The target is large ribosomal subunit protein bL17 from Fervidobacterium nodosum: MRHRMKRNKLNRYGSHRRSLMRNLAKEIIEHGTIMTTTVKAKVGKEYIEKLITKAVKAYKIKDENKEESIALRRQLFAELGDRKLVNKLVDEIAPKYTGRNGGYTRVIKVGQRRGDGAEVSVLQIVE

The starting design is a 64-residue minibinder: DIINFDALTPAEGQQITDAMIRHLSPRKRAIFERRRKKYEGLPLGKRLRQYAITFAYVAAMKLQ

Computed backbone of the complex, before any changes:
């Protein structure tokens, strides 16, 4: 373990992963399509789909269960840290997917980039 | 790391674009090439972002 020259897994998993996931989600929400390494795209796909599911629910119930809708928006704010991003996700993006049960994003492999040879993929909110 | 399209050199941008093209079937390549022409006047970073958007839609197309 120590000879692999990796940082402490718990610290890296907790703080670095959270910062990475927030940054991925921010870029996906702002641009709809991003390019990153395939590993990060797959992890980001799982993360952003959870956020979109929550946002769709918050949008759908806003008139019928205002308390739960507000609670869901607060949960999204805890993840994203930016009210503009939460508003965009719930008010602009989510309405497009109220008739869909998942499958909000796709990962498409591009190939290896030169230099380090990392495999890159596109992560995109469909539609 | 998220690829910053605005920080790519022209050579890096060409490498990524070539990889997109290699991924696509011949029929999808023709569609991609046709659609990306409208972005040729954009600065490199903006152009590459539009290429990535277009690539994902074309790659996901179901052709007859």

The site is mostly a face of target strands, carrying T33 and M35 alongside I108, V110 and V122, with polar side chains from R106 and Q124. The binder's N-terminal loop runs along target M35 and T36 and reaches the neighbouring helices at L24, E27 and K40. Its helix 1 lies across target M35, V110 and R114, while its helix 3 spans the surface from H31 to R106.

All the structures and binding outcomes here come from computation, not experiment. Each step makes one mutation in the working design, meaning the best so far, and is judged against it. Only improvements are carried forward.

We begin with F55H, which makes predicted binding far weaker. Binder F55 projects from helix 3 onto target I108, V110 and V122, and with histidine there the binder can no longer be placed reliably. A smaller, polar ring is probably a poor partner for three aliphatic side chains, which offer its nitrogens no hydrogen bonds.

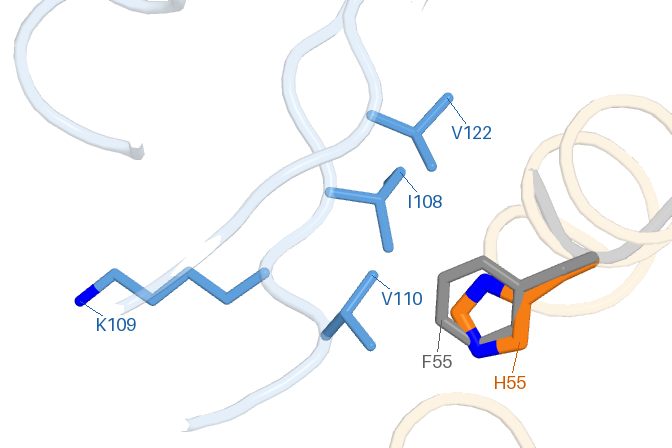
F55H is laid onto the earlier design's pose, with the old side chain gray, the new one orange, and target I108, K109, V110 and V122 blue. Only one of the repeated predictions is pictured each time, with dashes for its possible hydrogen bonds; the text follows the consensus of the predictions, so the two can differ.

With I3N, predicted affinity is lower. In the binder's N-terminal loop, I3 makes a main-chain hydrogen bond to the backbone of target M35 and rests its side chain against M35 and V120. The variant has no dependable pose. Asparagine could make the same backbone bond, so the likely loss is the nonpolar packing that supports it.

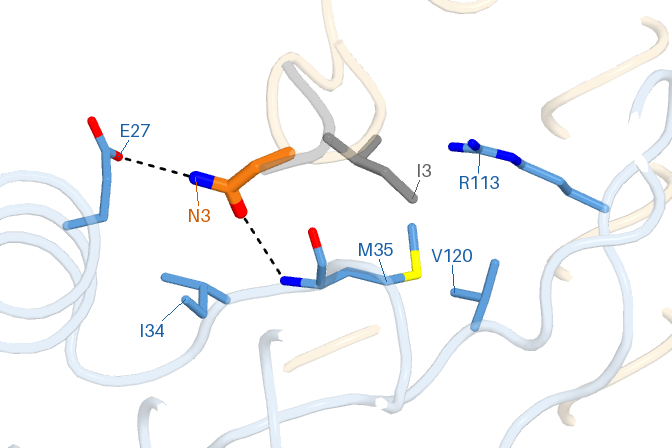
I3N is shown with target E27, I34, M35, R113 and V120.

Y57N gives far stronger predicted binding and enters the working design. The tyrosine on helix 3 lies against target R106, Q124 and E127, whereas asparagine hydrogen-bonds to R106 and Q124. Binder I2 also picks up target I34. This polar corner seems better served by a compact amide, able to both donate and accept hydrogen bonds, than by a bulky ring.

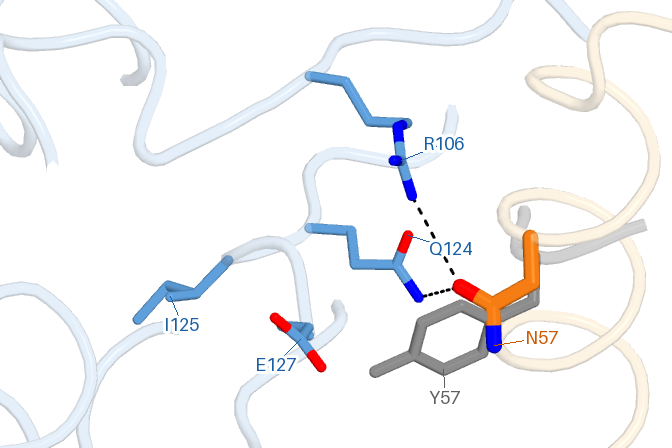
Y57N is shown with target R106, Q124, I125 and E127.

Predicted affinity is much lower after I53Y. Binder I53, on helix 3, touches target T33 and bonds through its backbone to Q124. Tyrosine keeps both interactions and adds a hydrogen bond to target E127. Elsewhere, however, binder I2 loses target I34, A19 loses V110, and R49 loses a hydrogen bond to the T33 backbone, while binder R22 approaches the similarly charged target R114. Accommodating the ring apparently shifts the binder, at a cost greater than the local gain.

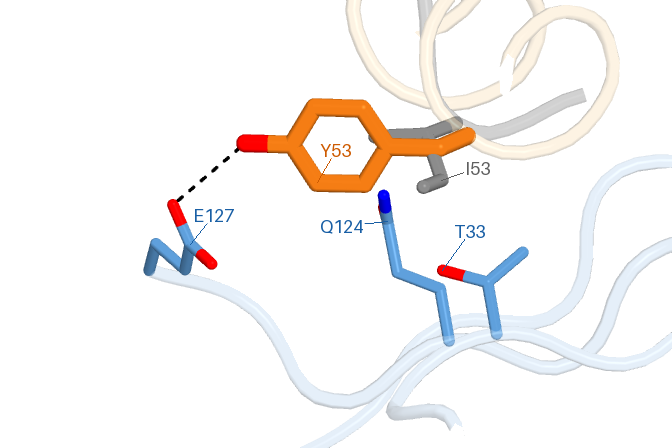
I53Y appears beside target T33, Q124 and E127.

The next step, A52L, leaves predicted binding far weaker. This helix 3 alanine touches target M35, and leucine extends to T33, I34 and V122 as well. Although binder H23 gains target I108, binder F5 comes off M35, A19 comes off V110, and the bond from R49 to T33 disappears. The larger side chain may act as a wedge, lifting other residues off the target.

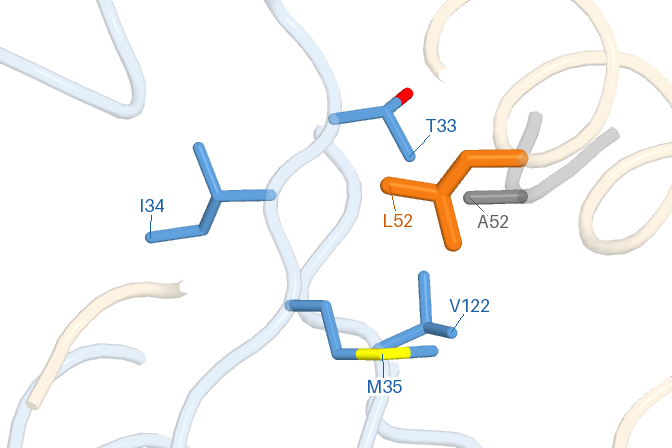
A52L is drawn among target T33, I34, M35 and V122.

I53P lowers predicted affinity sharply. Where isoleucine has its contact with target T33 and its backbone bond to Q124, proline yields no trustworthy arrangement of the complex. Proline lacks the amide hydrogen that a helix normally uses, so distortion of helix 3 is a reasonable guess.

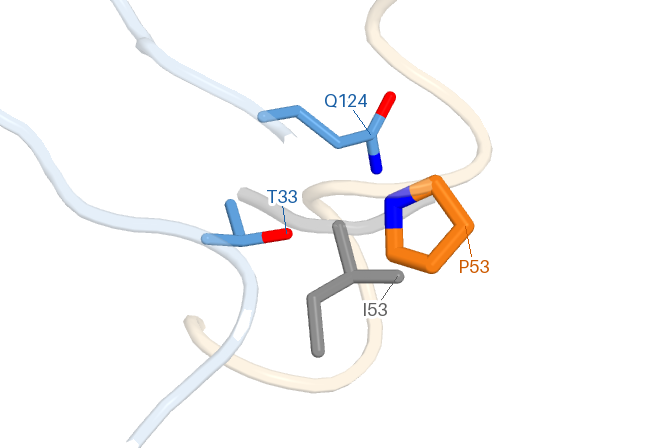
I53P is laid onto the earlier design's pose near target T33 and Q124.

For M20Y, on helix 1, predicted binding is much weaker. The methionine sits against target M35, and tyrosine touches both M35 and V110. Binder A19 loses its own contact with V110, while binder D1 gains packing against target K40. A rigid ring may fit this space less well than a flexible chain, though these modest changes hardly explain so large a drop.

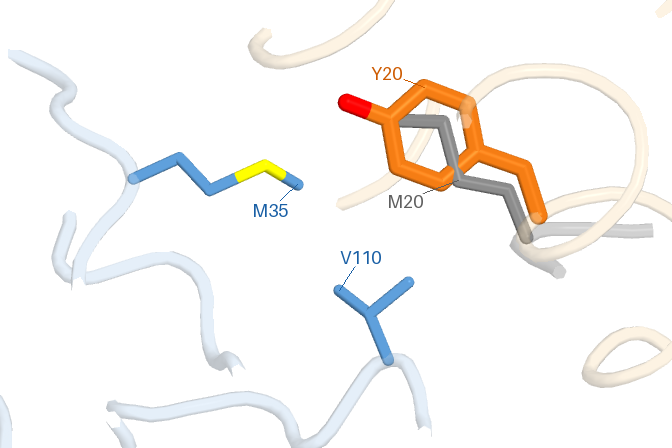
M20Y is shown with target M35 and V110.

N57T brings far lower predicted affinity. The asparagine's hydrogen bonds to target R106 and Q124 give way to glancing contacts. Threonine is polar too, but its short, branched side chain probably cannot reach the same partners, which suggests that geometry matters here as well as polarity.

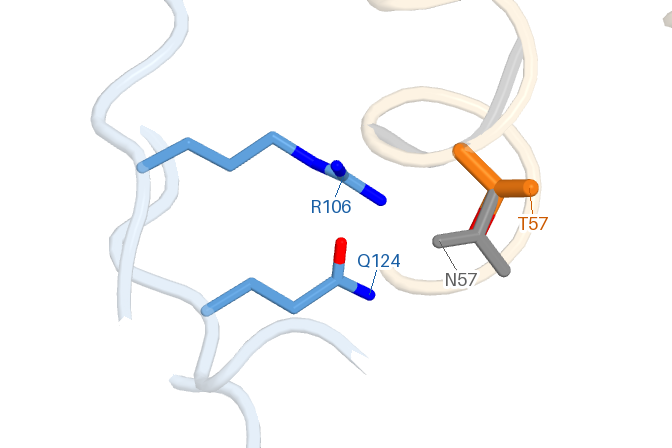
N57T appears beside target R106 and Q124.

At the binder's N-terminus, D1Y makes predicted binding much weaker. The backbone hydrogen bond to target T36 survives, and the ring adds contact with T37. Losing the negative charge near target K40 may be the cost. That reading is tentative, since the starting design's salt bridge to K40 is not evident in the working design at this step.

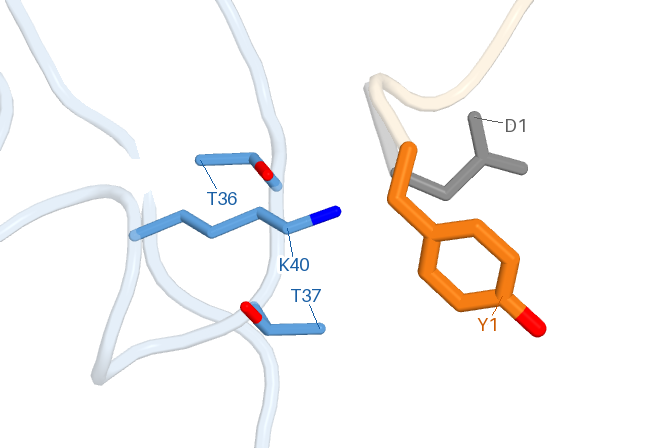
D1Y is drawn with target T36, T37 and K40.

Predicted affinity falls steeply with A59L. Alanine on helix 3 fits against target I108, while the leucine variant has no clear binding mode. Both residues are nonpolar, so the likely problem is size, with the helix lying too close to the strand to admit more.

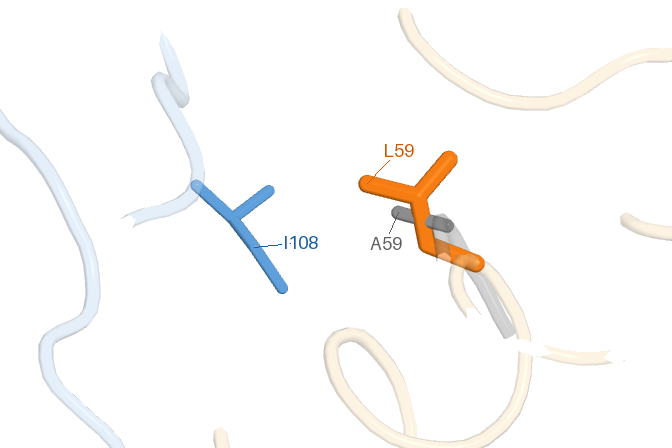
A59L is shown next to target I108.

A56N results in far weaker predicted binding. The alanine's methyl group, also on helix 3, meets target V122, and with asparagine the binder's position becomes uncertain. An amide here would plausibly crowd the valine while burying polar atoms against it.

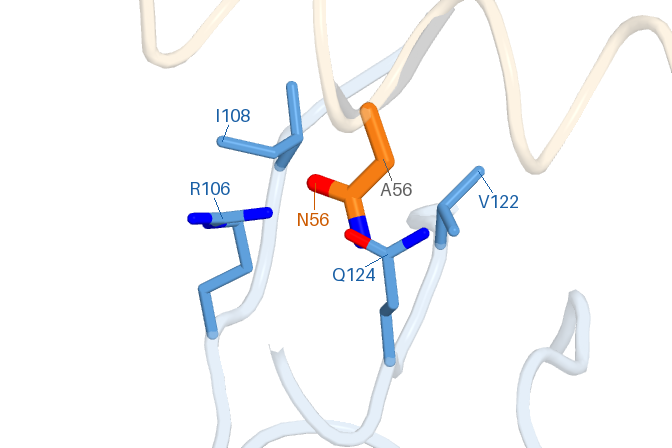
A56N is laid onto the earlier design's pose among target R106, I108, V122 and Q124.

With H23A, predicted affinity is higher, and the mutation joins Y57N in the working design. The histidine on helix 1 hydrogen-bonds to the backbone of target K109. Alanine gives that up and settles against V110, as binder A19 loses its packing there. A small residue that favors helices may seat this turn better, and a hydrogen bond need not repay the cost of stripping water from its partners.

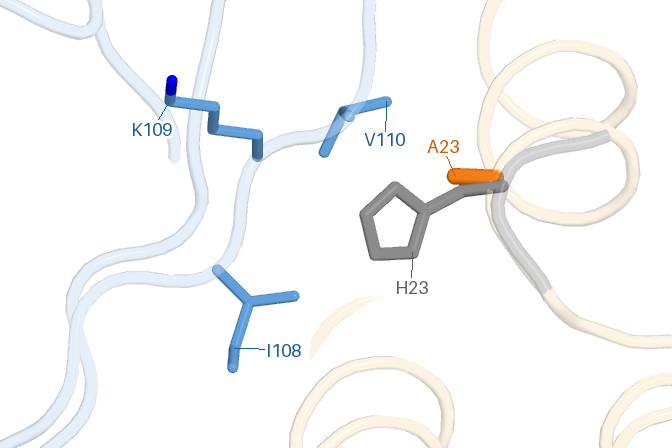
H23A appears with target I108, K109 and V110.

I53K leaves predicted binding essentially unchanged, so isoleucine stays. Lysine keeps the contact with target T33 and makes a backbone bond to Q124, which the working design now lacks, but binder R49 loses its bond to T33. The flexible hydrocarbon stem of lysine can apparently stand in for isoleucine, without the bulk of tyrosine or the backbone constraint of proline.

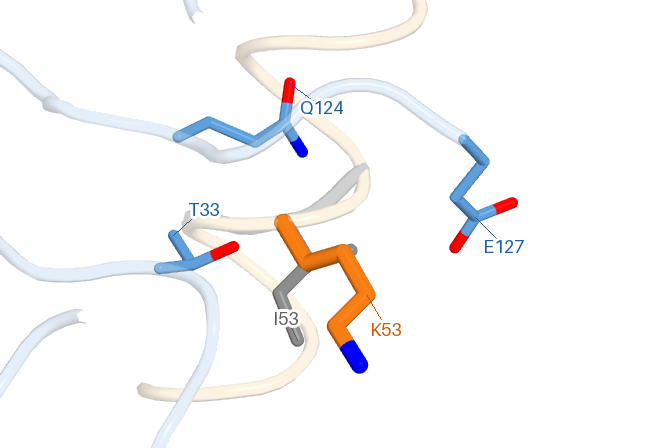
I53K is shown with target T33, Q124 and E127.

After R49G, predicted affinity is far lower. The arginine on helix 3 lies against target H31 and hydrogen-bonds to the T33 backbone, whereas glycine makes no lasting contact. Binder I3 gains target V120, evidently too little to compensate. Beyond removing the side chain, glycine may also loosen the helix.

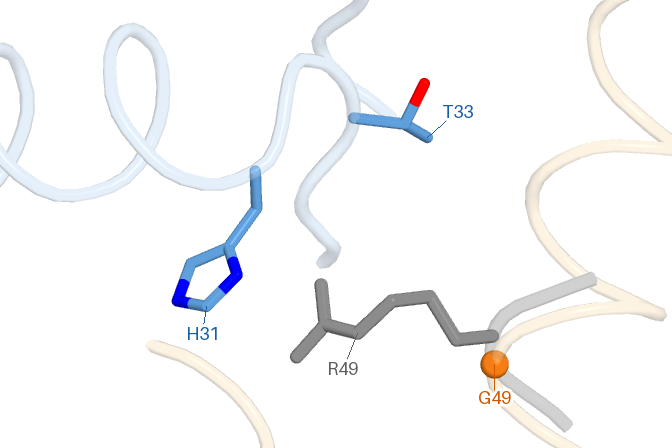
R49G is drawn beside target H31 and T33.

A19I makes little difference to predicted affinity and is not kept. By now this helix 1 alanine only grazes target V110. Isoleucine rests against V110 and G111, but binder A59 loses target I108, so the gain and the loss may simply cancel.

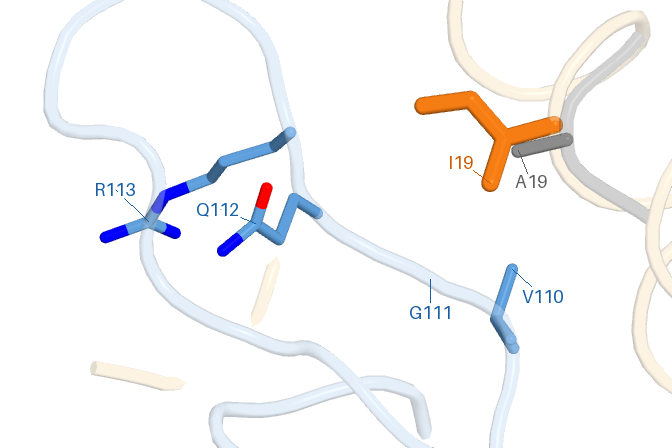
A19I appears with target V110, G111, Q112 and R113.

Predicted binding is much weaker with F55S. Serine holds no consistent contact with the target, giving up the phenylalanine's coverage of I108, V110 and V122. Next door, binder A56 gains target I108 and loses Q124. Together with the histidine result, this suggests that the patch needs a large nonpolar side chain.

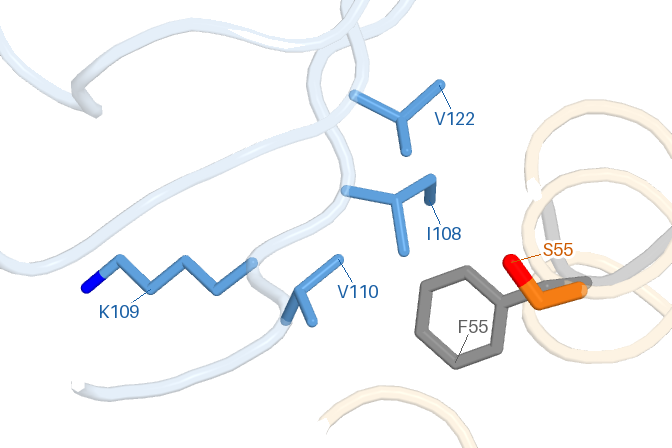
F55S is shown among target I108, K109, V110 and V122.

I3D gives far lower predicted affinity. Isoleucine engages target M35 through both backbone and side chain, and the aspartate variant cannot be positioned with confidence. As with asparagine, lost hydrophobic packing is the probable cause, and placing a charge against that surface may add to the penalty.

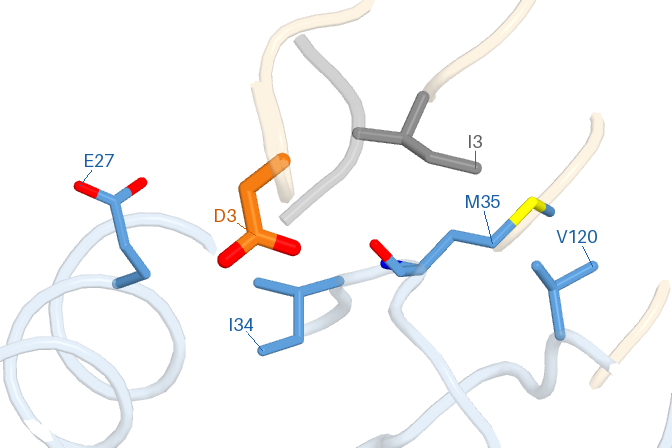
I3D is laid onto the earlier design's pose near target E27, I34, M35 and V120.

The best design of the series carries Y57N/H23A, with a confidently modelled interface and far stronger predicted binding than the start: DIINFDALTPAEGQQITDAMIRALSPRKRAIFERRRKKYEGLPLGKRLRQYAITFANVAAMKLQ

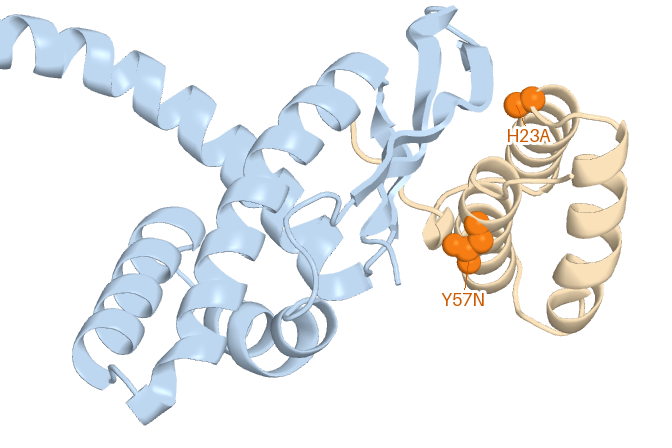
The whole final complex has the target in pale blue, the binder in pale orange, and the side chains that differ from the start as orange spheres.

The predictions favor a binder that lies close against the target's nonpolar strand face. Binder F55 supplies a large hydrophobic ring over target I108, V110 and V122, and binder I3 combines hydrophobic packing with backbone pairing at target M35. Around these, the preference is for alanine at binder positions 23, 52, 56 and 59, and for methionine over tyrosine at 20. At the polar margins, the predictions favor asparagine at 57 for target R106 and Q124, arginine at 49 for target H31 and the T33 backbone, and aspartate at 1 near target K40. There is some latitude at binder 19, which takes alanine or isoleucine, and at 53, which takes isoleucine or lysine.

They argue against polar replacements at binder 3 and 55, extra bulk at 52, 56 and 59, proline or tyrosine at 53, and glycine at 49. A larger side chain that adds contacts locally often costs others elsewhere on this target, so each mutation is best judged across the whole interface.